The target is a bacterial cyclic nucleotide-binding domain-containing protein.

Target sequence: MGAKQISEHLDTLVFFSDFTAEEKAEVISFTLNFVSFREGDLIVQQDSNDPSLYIILDGEVELRKNEQPDVIISTLSTGSIFGTIPALRTSPRNKNVIAVKKSLILRLDRPMLDELNPAVINKFDVEFIKVLFRRVAEMNVKVAHERGEIGGIANAYGKIKDTLDKIPSLPEETRITSNLIYERLKNIQGPTE

Starting binder sequence: MKKKLTKKEREQKELEDYIEEQIELAEAILDFFKRHGQSKEIIEVVEAILESLYITYKSIKNN

In silico complex, binder last:
């Protein structure tokens, strides 16, 4: 059954690990927001005006730009998140998102947000913040290794950590993750600076 | 000299593309939070993340 298979995917993803069975059932009830894509299907067109967030429940996608259609910019797989914003007047940063095999994706759009229980929305938002922190940590390690310019990056991340420490409503796991990222950046920067 | 991209140029482009991807996701999440009326404090977290990403992006583009 479709709902049973979706439920099994949610049960295996870290993103949903803090969701209760009732909260997962509410998410699954938005059946039109669970979309299957075949290999080669265009999921997001570059420069579209679709401000949605997408969670890959099962599968794999590639990011490509119209400017270099043969170049794979990135590959995202099960558990990854991507999103779009409306195109800007300047050179667009959005990319084409293409399924490279059969993929099941949850599309978080405005109608779903308008109907979701606020407590469930907050759980999505906490998980999005955790994903962003993880990505920033990966980026900063990569930049530090390739450029040796970690001082400014570490300082900017310190400001993020200070901001998080002032928000008591955030889960303790978010604060712990932030501290681990900050310590990782300090280790790359070196012992004296 | 007659090659499309040197190793250094490929690594630069990969880094730029990677940071752009993170900026796009953070901007999409910020827009998402604003659309459903997330608290100012939590929006400020995402704004701080974006500031960090913009600083990093500017740093690598200037070198």

All structures and binding outcomes here were predicted by computation, and none was measured in an experiment.

## Mutant 1: position 25

The first mutation changed leucine 25 to glutamate in the binder's first helix, where the leucine lay against the target's Ile81, Phe82, Leu132 and Arg135. The mutant ranked lower than the starting design, which remained the working design. Glu25 formed a salt bridge with Arg135 and a hydrogen bond to the Ile81 backbone, but lost Phe82 and Leu132. The polar bonds probably could not repay the cost of putting a charge in a largely hydrophobic pocket.

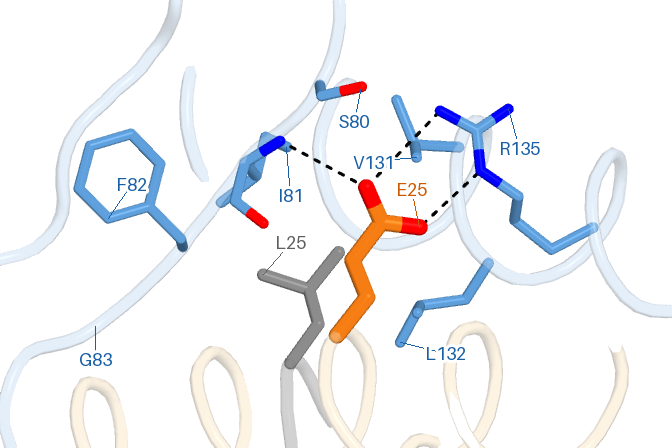
Leucine 25 to glutamate near the target's Ile81, Phe82, Leu132 and Arg135, with the old side chain gray, the new one orange and target residues blue. In every panel, a dashed line is a polar contact in that particular model; the description keeps to bonds found in a majority of the models.

## Mutant 2: positions 25, 28, 29 and 55

This mutant combined leucine 25 to phenylalanine, alanine 28 to leucine, isoleucine 29 to glutamate and isoleucine 55 to valine. Beside the Leu25 pocket, Ala28 had touched the target's Gly83, and Ile29 its Leu53, Phe128 and Leu132. Ile55 only grazed Ala156. The calculation disfavored the combination. Phe25 and Leu28 both reached the target's Leu53, but Phe25 lost Phe82, and Glu29 placed a charge against Phe128 and Leu132. That charge was a plausible culprit, though it was never tested alone.

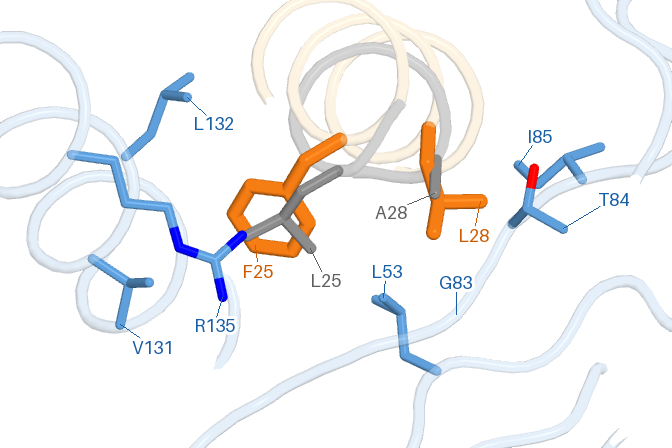
Leucine 25 to phenylalanine and alanine 28 to leucine, near the target's Leu53, Gly83, Ile85 and Leu132.

## Mutant 3: positions 26, 32, 36 and 41

The mutations were alanine 26 to isoleucine, phenylalanine 32 to leucine, histidine 36 to tyrosine and glutamate 41 to tryptophan. On the target, Ala26 had touched Leu132, Phe32 had nestled among Leu53, Leu108, Leu113 and Phe128, and Glu41 had met Ile167. His36 had contacted Leu113 and Ile121 and hydrogen-bonded to Asp125. This mutant was far less likely to bind, by the model. It could not be placed reliably on the target, so there were no contacts to explain the result.

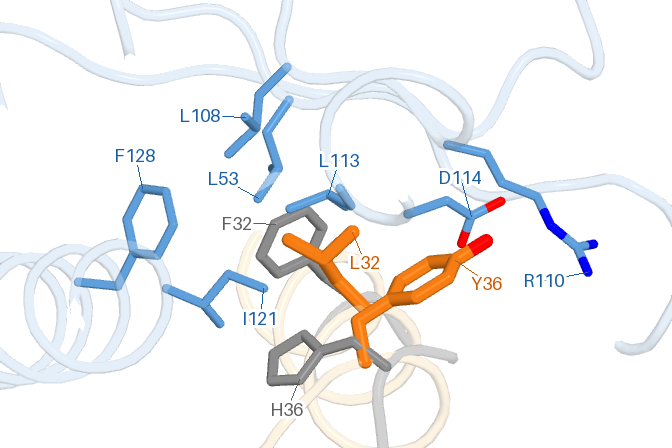
Histidine 36 to tyrosine and phenylalanine 32 to leucine, with the target's Leu53, Leu108, Leu113, Ile121 and Phe128.

## Mutant 4: positions 17, 35, 41 and 52

Next came aspartate 17 to serine, arginine 35 to serine, glutamate 41 to methionine and serine 52 to aspartate. Asp17 had touched the target's Ile73 and Glu41 its Ile167, while Ser52 made only glancing contacts. Arg35 lay against the target's Pro51, close to the like charge of Arg110. Predicted affinity was essentially unchanged, and the working design stayed. Ser35 touched Arg110 without the repulsion, Met41 kept Ile167, Asp52 met Ala156, and Ser17 loosened from Ile73. Small gains and losses may have cancelled.

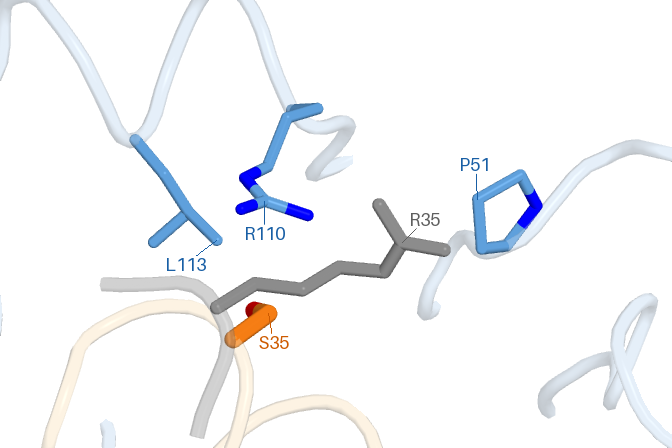
Arginine 35 to serine, beside the target's Pro51, Arg110 and Leu113.

## Mutant 5: position 44

In the binder's second helix, glutamate 44 to aspartate shortened a side chain that had no lasting contact with the target. The mutant scored level with the working design and was not kept. Asp44 also stayed clear of the target, which probably explained the indifference.

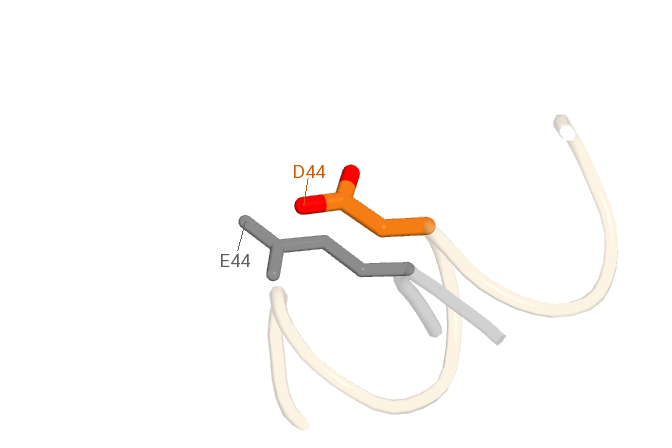
Glutamate 44 to aspartate, with no target residue near enough to draw.

## Mutant 6: position 48

The mutation alanine 48 to tyrosine enlarged a second-helix residue that touched the target's Ile160. Predicted affinity increased, and this mutant became the working design. Tyr48 kept Ile160 and added Lys159. An aromatic ring can lie along the hydrocarbon part of a lysine, so the tyrosine likely covered surface that alanine could not reach.

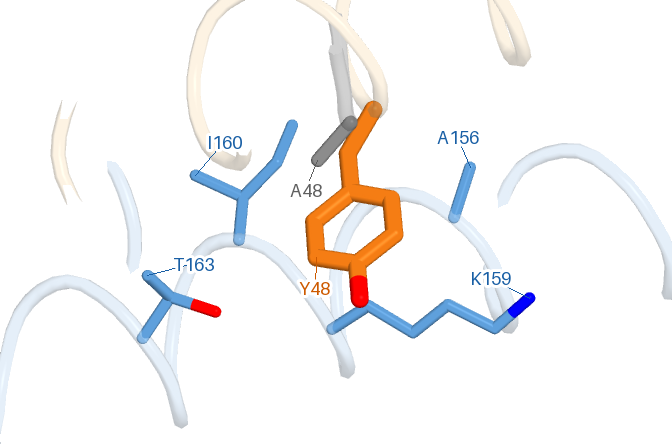
Alanine 48 to tyrosine, near the target's Ala156, Lys159, Ile160 and Thr163.

## Mutant 7: position 25

With leucine 25 to valine, the residue resting on the target's Ile81, Phe82 and Leu132 became shorter and branched nearer the backbone. The mutant scored far below the working design. Val25 only brushed Ile81, Phe82 and Arg135, and lost Leu132. Hydrophobicity alone was evidently not enough: all replacements tried here weakened or lost contact with Phe82, suggesting that leucine's length and shape suited the pocket.

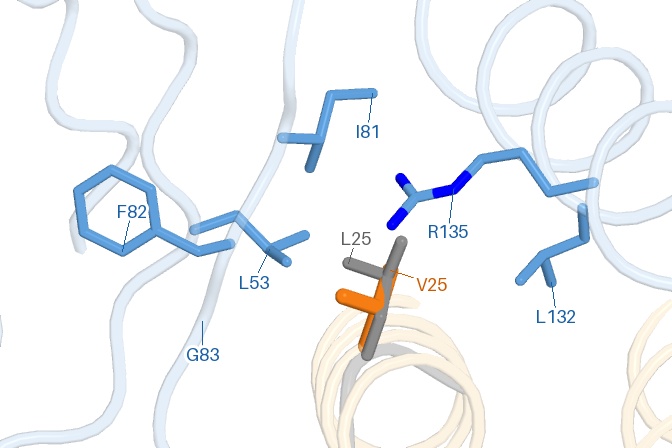
Leucine 25 to valine, among the target's Ile81, Phe82, Leu132 and Arg135.

## Mutant 8: position 48

The mutation tyrosine 48 to serine replaced the ring lying on the target's Lys159 and Ile160. The calculation disfavored it, so Tyr48 stayed. Ser48, like the original alanine, reached only Ile160. Both small residues trailed tyrosine, which suggested that reach mattered and a hydroxyl alone was no substitute.

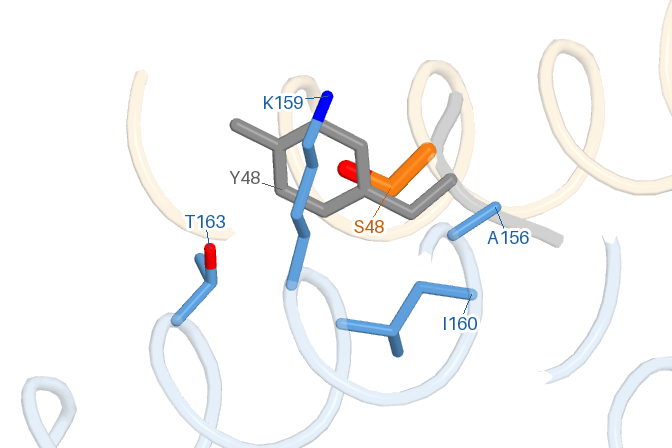
Tyrosine 48 to serine, near the target's Lys159 and Ile160.

## Mutant 9: position 42

Early in the second helix, isoleucine 42 to tyrosine altered a residue that touched the target's Ile167. The mutant ranked higher and became the working design, carrying both Tyr42 and Tyr48. Tyr42 kept Ile167, extended to Asp125, Val126 and Ile129, and hydrogen-bonded to Asn122 and Ser169. Tyrosine probably suited this mixed site because it offered a ring for the hydrophobic residues and a hydroxyl for the polar ones.

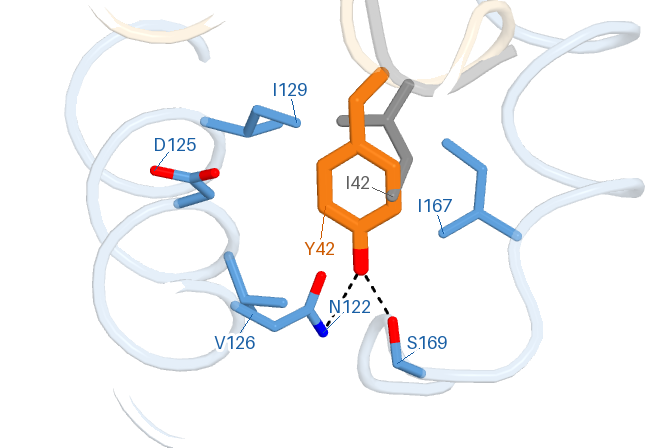
Isoleucine 42 to tyrosine, with the target's Asn122, Asp125, Val126, Ile129, Ile167 and Ser169.

## Mutant 10: positions 18, 31, 38 and 52

This mutant joined tyrosine 18 to phenylalanine, aspartate 31 to phenylalanine, glutamine 38 to glutamate and serine 52 to lysine. Tyr18 had touched the target's Met139 and hydrogen-bonded to its Arg135 backbone, while Asp31 skimmed Pro51, Ile85 and Pro86. Gln38, in the binder's loop, had hydrogen-bonded to Asn122 and Asp125, and Ser52 by now to Asn140. Predicted affinity decreased sharply. Both phenylalanines found contacts, but those hydrogen bonds all vanished, and Glu38 set a negative charge beside Asp125. The losses and repulsion likely outweighed the added packing, though each mutation's share was unknown.

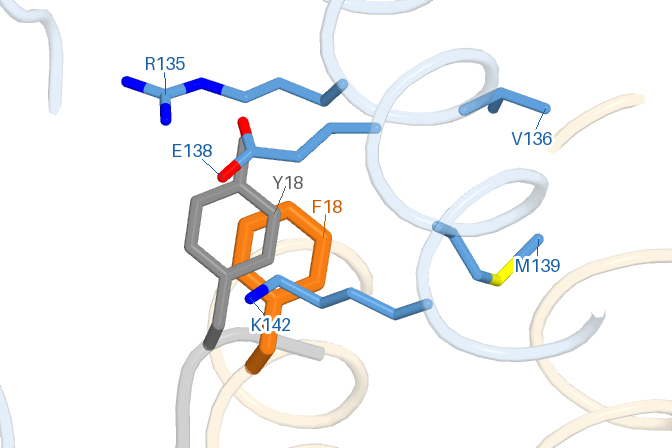
Tyrosine 18 to phenylalanine, beside the target's Arg135, Glu138, Met139 and Lys142.

## Mutant 11: position 20

The mutation glutamate 20 to aspartate shortened a first-helix residue resting against the target's Arg93. The mutant ranked about the same and was not carried forward. Asp20 formed salt bridges with Arg93 and Lys95, but the binder's Glu27 lost its own bridge to Arg93. One charge pairing may simply have replaced another.

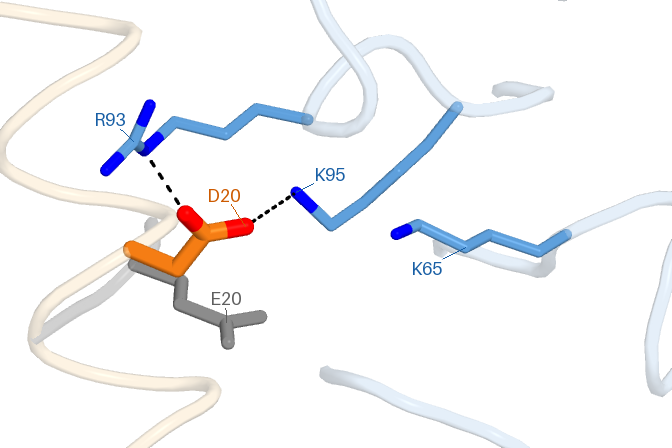
Glutamate 20 to aspartate, near the target's Lys65, Arg93 and Lys95.

## Mutant 12: positions 17, 32, 45 and 55

Here the mutations were aspartate 17 to asparagine, phenylalanine 32 to aspartate, valine 45 to leucine and isoleucine 55 to leucine. Asp17 had touched the target's Ile73, and Phe32 its hydrophobic patch around Leu108. Val45 had met Thr163 and Leu164, and Ile55 had met Glu149, Gly152 and Ile153. The mutant was less likely to bind, by the model. Asp32 lost Leu108, Leu113 and Phe128 and sat near the like-charged Asp125, making it the likeliest cause, though an unproven one. Leu45 reached Ile129, Phe133 and Ile160, while Leu55 kept only Gly152.

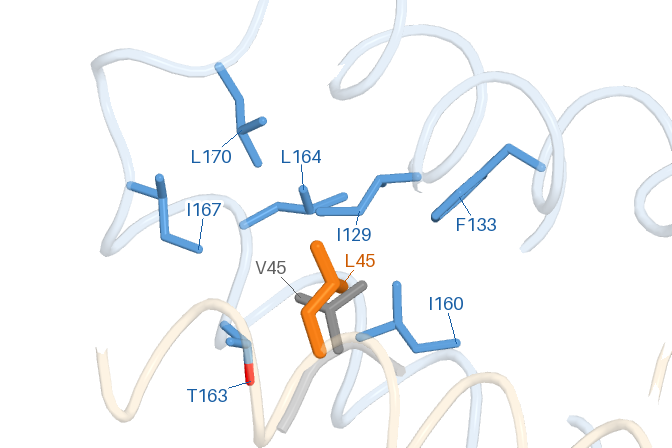
Valine 45 to leucine, among the target's Ile129, Phe133, Ile160, Thr163 and Leu164.

## Mutant 13: positions 21, 35, 51 and 52

This set comprised glutamate 21 to methionine, arginine 35 to isoleucine, glutamate 51 to glycine and serine 52 to arginine. Glu21 had touched the target's Leu63, hydrogen-bonded to Ser74 and paired with Arg135. Arg35 lay near the target's Arg110, Glu51 had a salt bridge to Lys159, and Ser52 a hydrogen bond to Asn140. The mutant ranked much lower. Met21 kept Leu63 and Ile35 touched Arg110, but the bonds to Ser74, Arg135, Lys159 and Asn140 were gone. Glycine may also have weakened the second helix. As in mutant 10, a long positive residue at 52 accompanied a large drop, without being isolated as the cause.

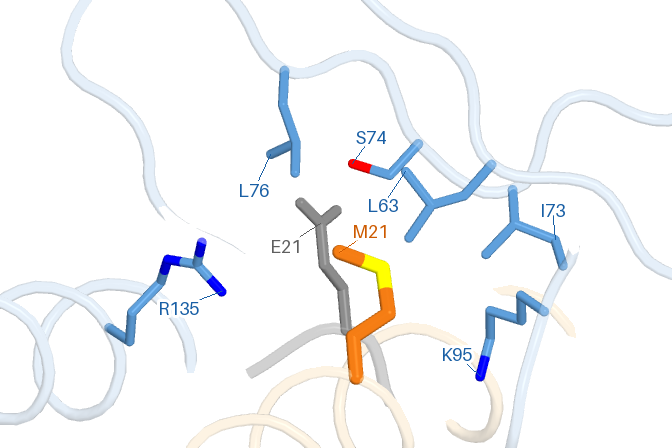
Glutamate 21 to methionine, near the target's Leu63, Ser74 and Arg135.

## Mutant 14: position 45

The mutation valine 45 to alanine trimmed a side chain lying against the target's Thr163 and Leu164. It scored below the working design. Ala45 lost Leu164 and only grazed Thr163 and Ile167, probably leaving a gap in the hydrophobic packing.

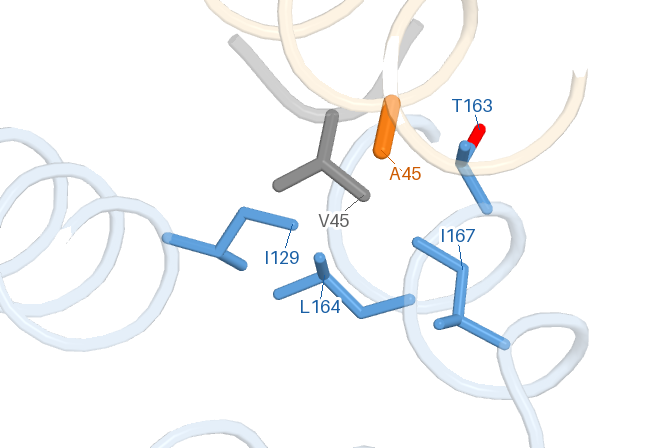
Valine 45 to alanine, with the target's Ile129, Thr163, Leu164 and Ile167.

## Mutant 15: positions 21, 53, 54 and 59

The mutations were glutamate 21 to leucine, leucine 53 to phenylalanine, tyrosine 54 to lysine and serine 59 to isoleucine. Glu21 had engaged the target's Leu63, Ser74 and Arg135. The binder's Leu53 had touched Val136, Tyr54 had brushed Arg93, and Ser59 had met Glu149. The calculation favored this mutant, and it became the working design. Phe53 spread across Arg135, Val136 and Met139, and Ile59 across Val143, Arg147, Glu149 and Ile153, while Lys54 made no lasting contact. Leu21 kept only Leu63, so the polar bonds of Glu21 were dispensable here. Broader hydrophobic packing was the likely benefit, but no single mutation could be credited.

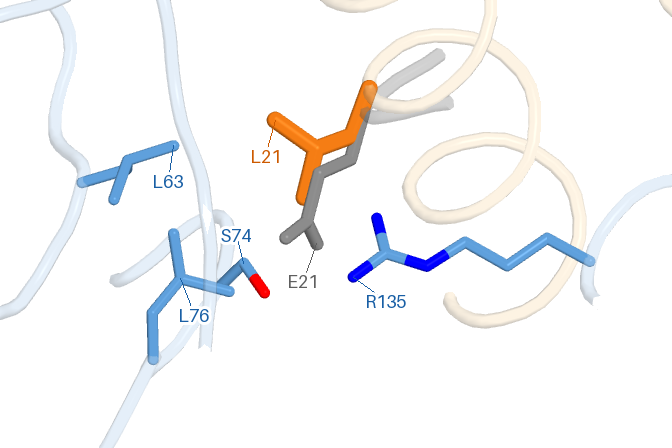
Glutamate 21 to leucine, near the target's Leu63, Ser74, Leu76 and Arg135.

## The final design and the target's preferences

Mutant 15 was the best design overall and ranked far higher than the start, with a confidently predicted interface. It carried Leu21, Tyr42, Tyr48, Phe53, Lys54 and Ile59.

Final binder sequence: MKKKLTKKEREQKELEDYIELQIELAEAILDFFKRHGQSKEYIEVVEYILESFKITYKIIKNN

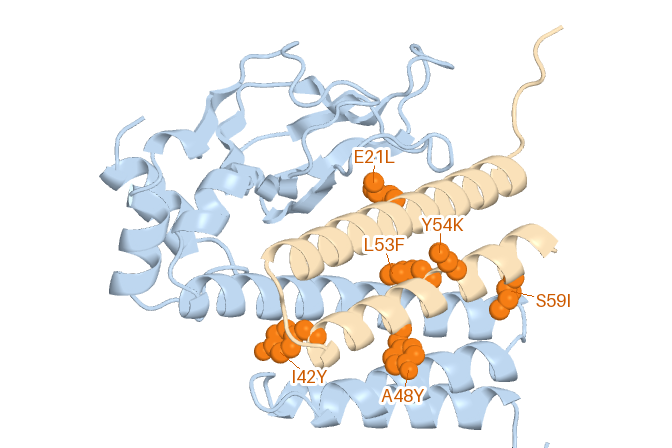
The final complex, with the target pale blue, the binder pale orange and side chains that differ from the start as orange spheres.

On the binder's first helix, the predictions favored leucine at 25, against the target's Ile81, Phe82 and Leu132. Ile29 and Phe32 extended this hydrophobic core toward Phe128, although they were changed only in combinations.

On the second helix, the clearest predicted gains came from tyrosine at 42, for the mixed site around the target's Asn122, Ile129 and Ile167, and tyrosine at 48, over Lys159 and Ile160. Valine was favored over alanine at 45, and large hydrophobic residues at 53 and 59 were favored as part of a group. The binder's His36 and Gln38 kept hydrogen bonds to the target's Asp125, and Ser52 to Asn140, while positions 20 and 44 tolerated a shorter acid.

The predictions argued against a charge at 25 and against shrinking the side chains at 25, 45 or 48. More tentatively, they disfavored acids at 29, 32 or 38, glycine at 51, and long positive side chains at 52.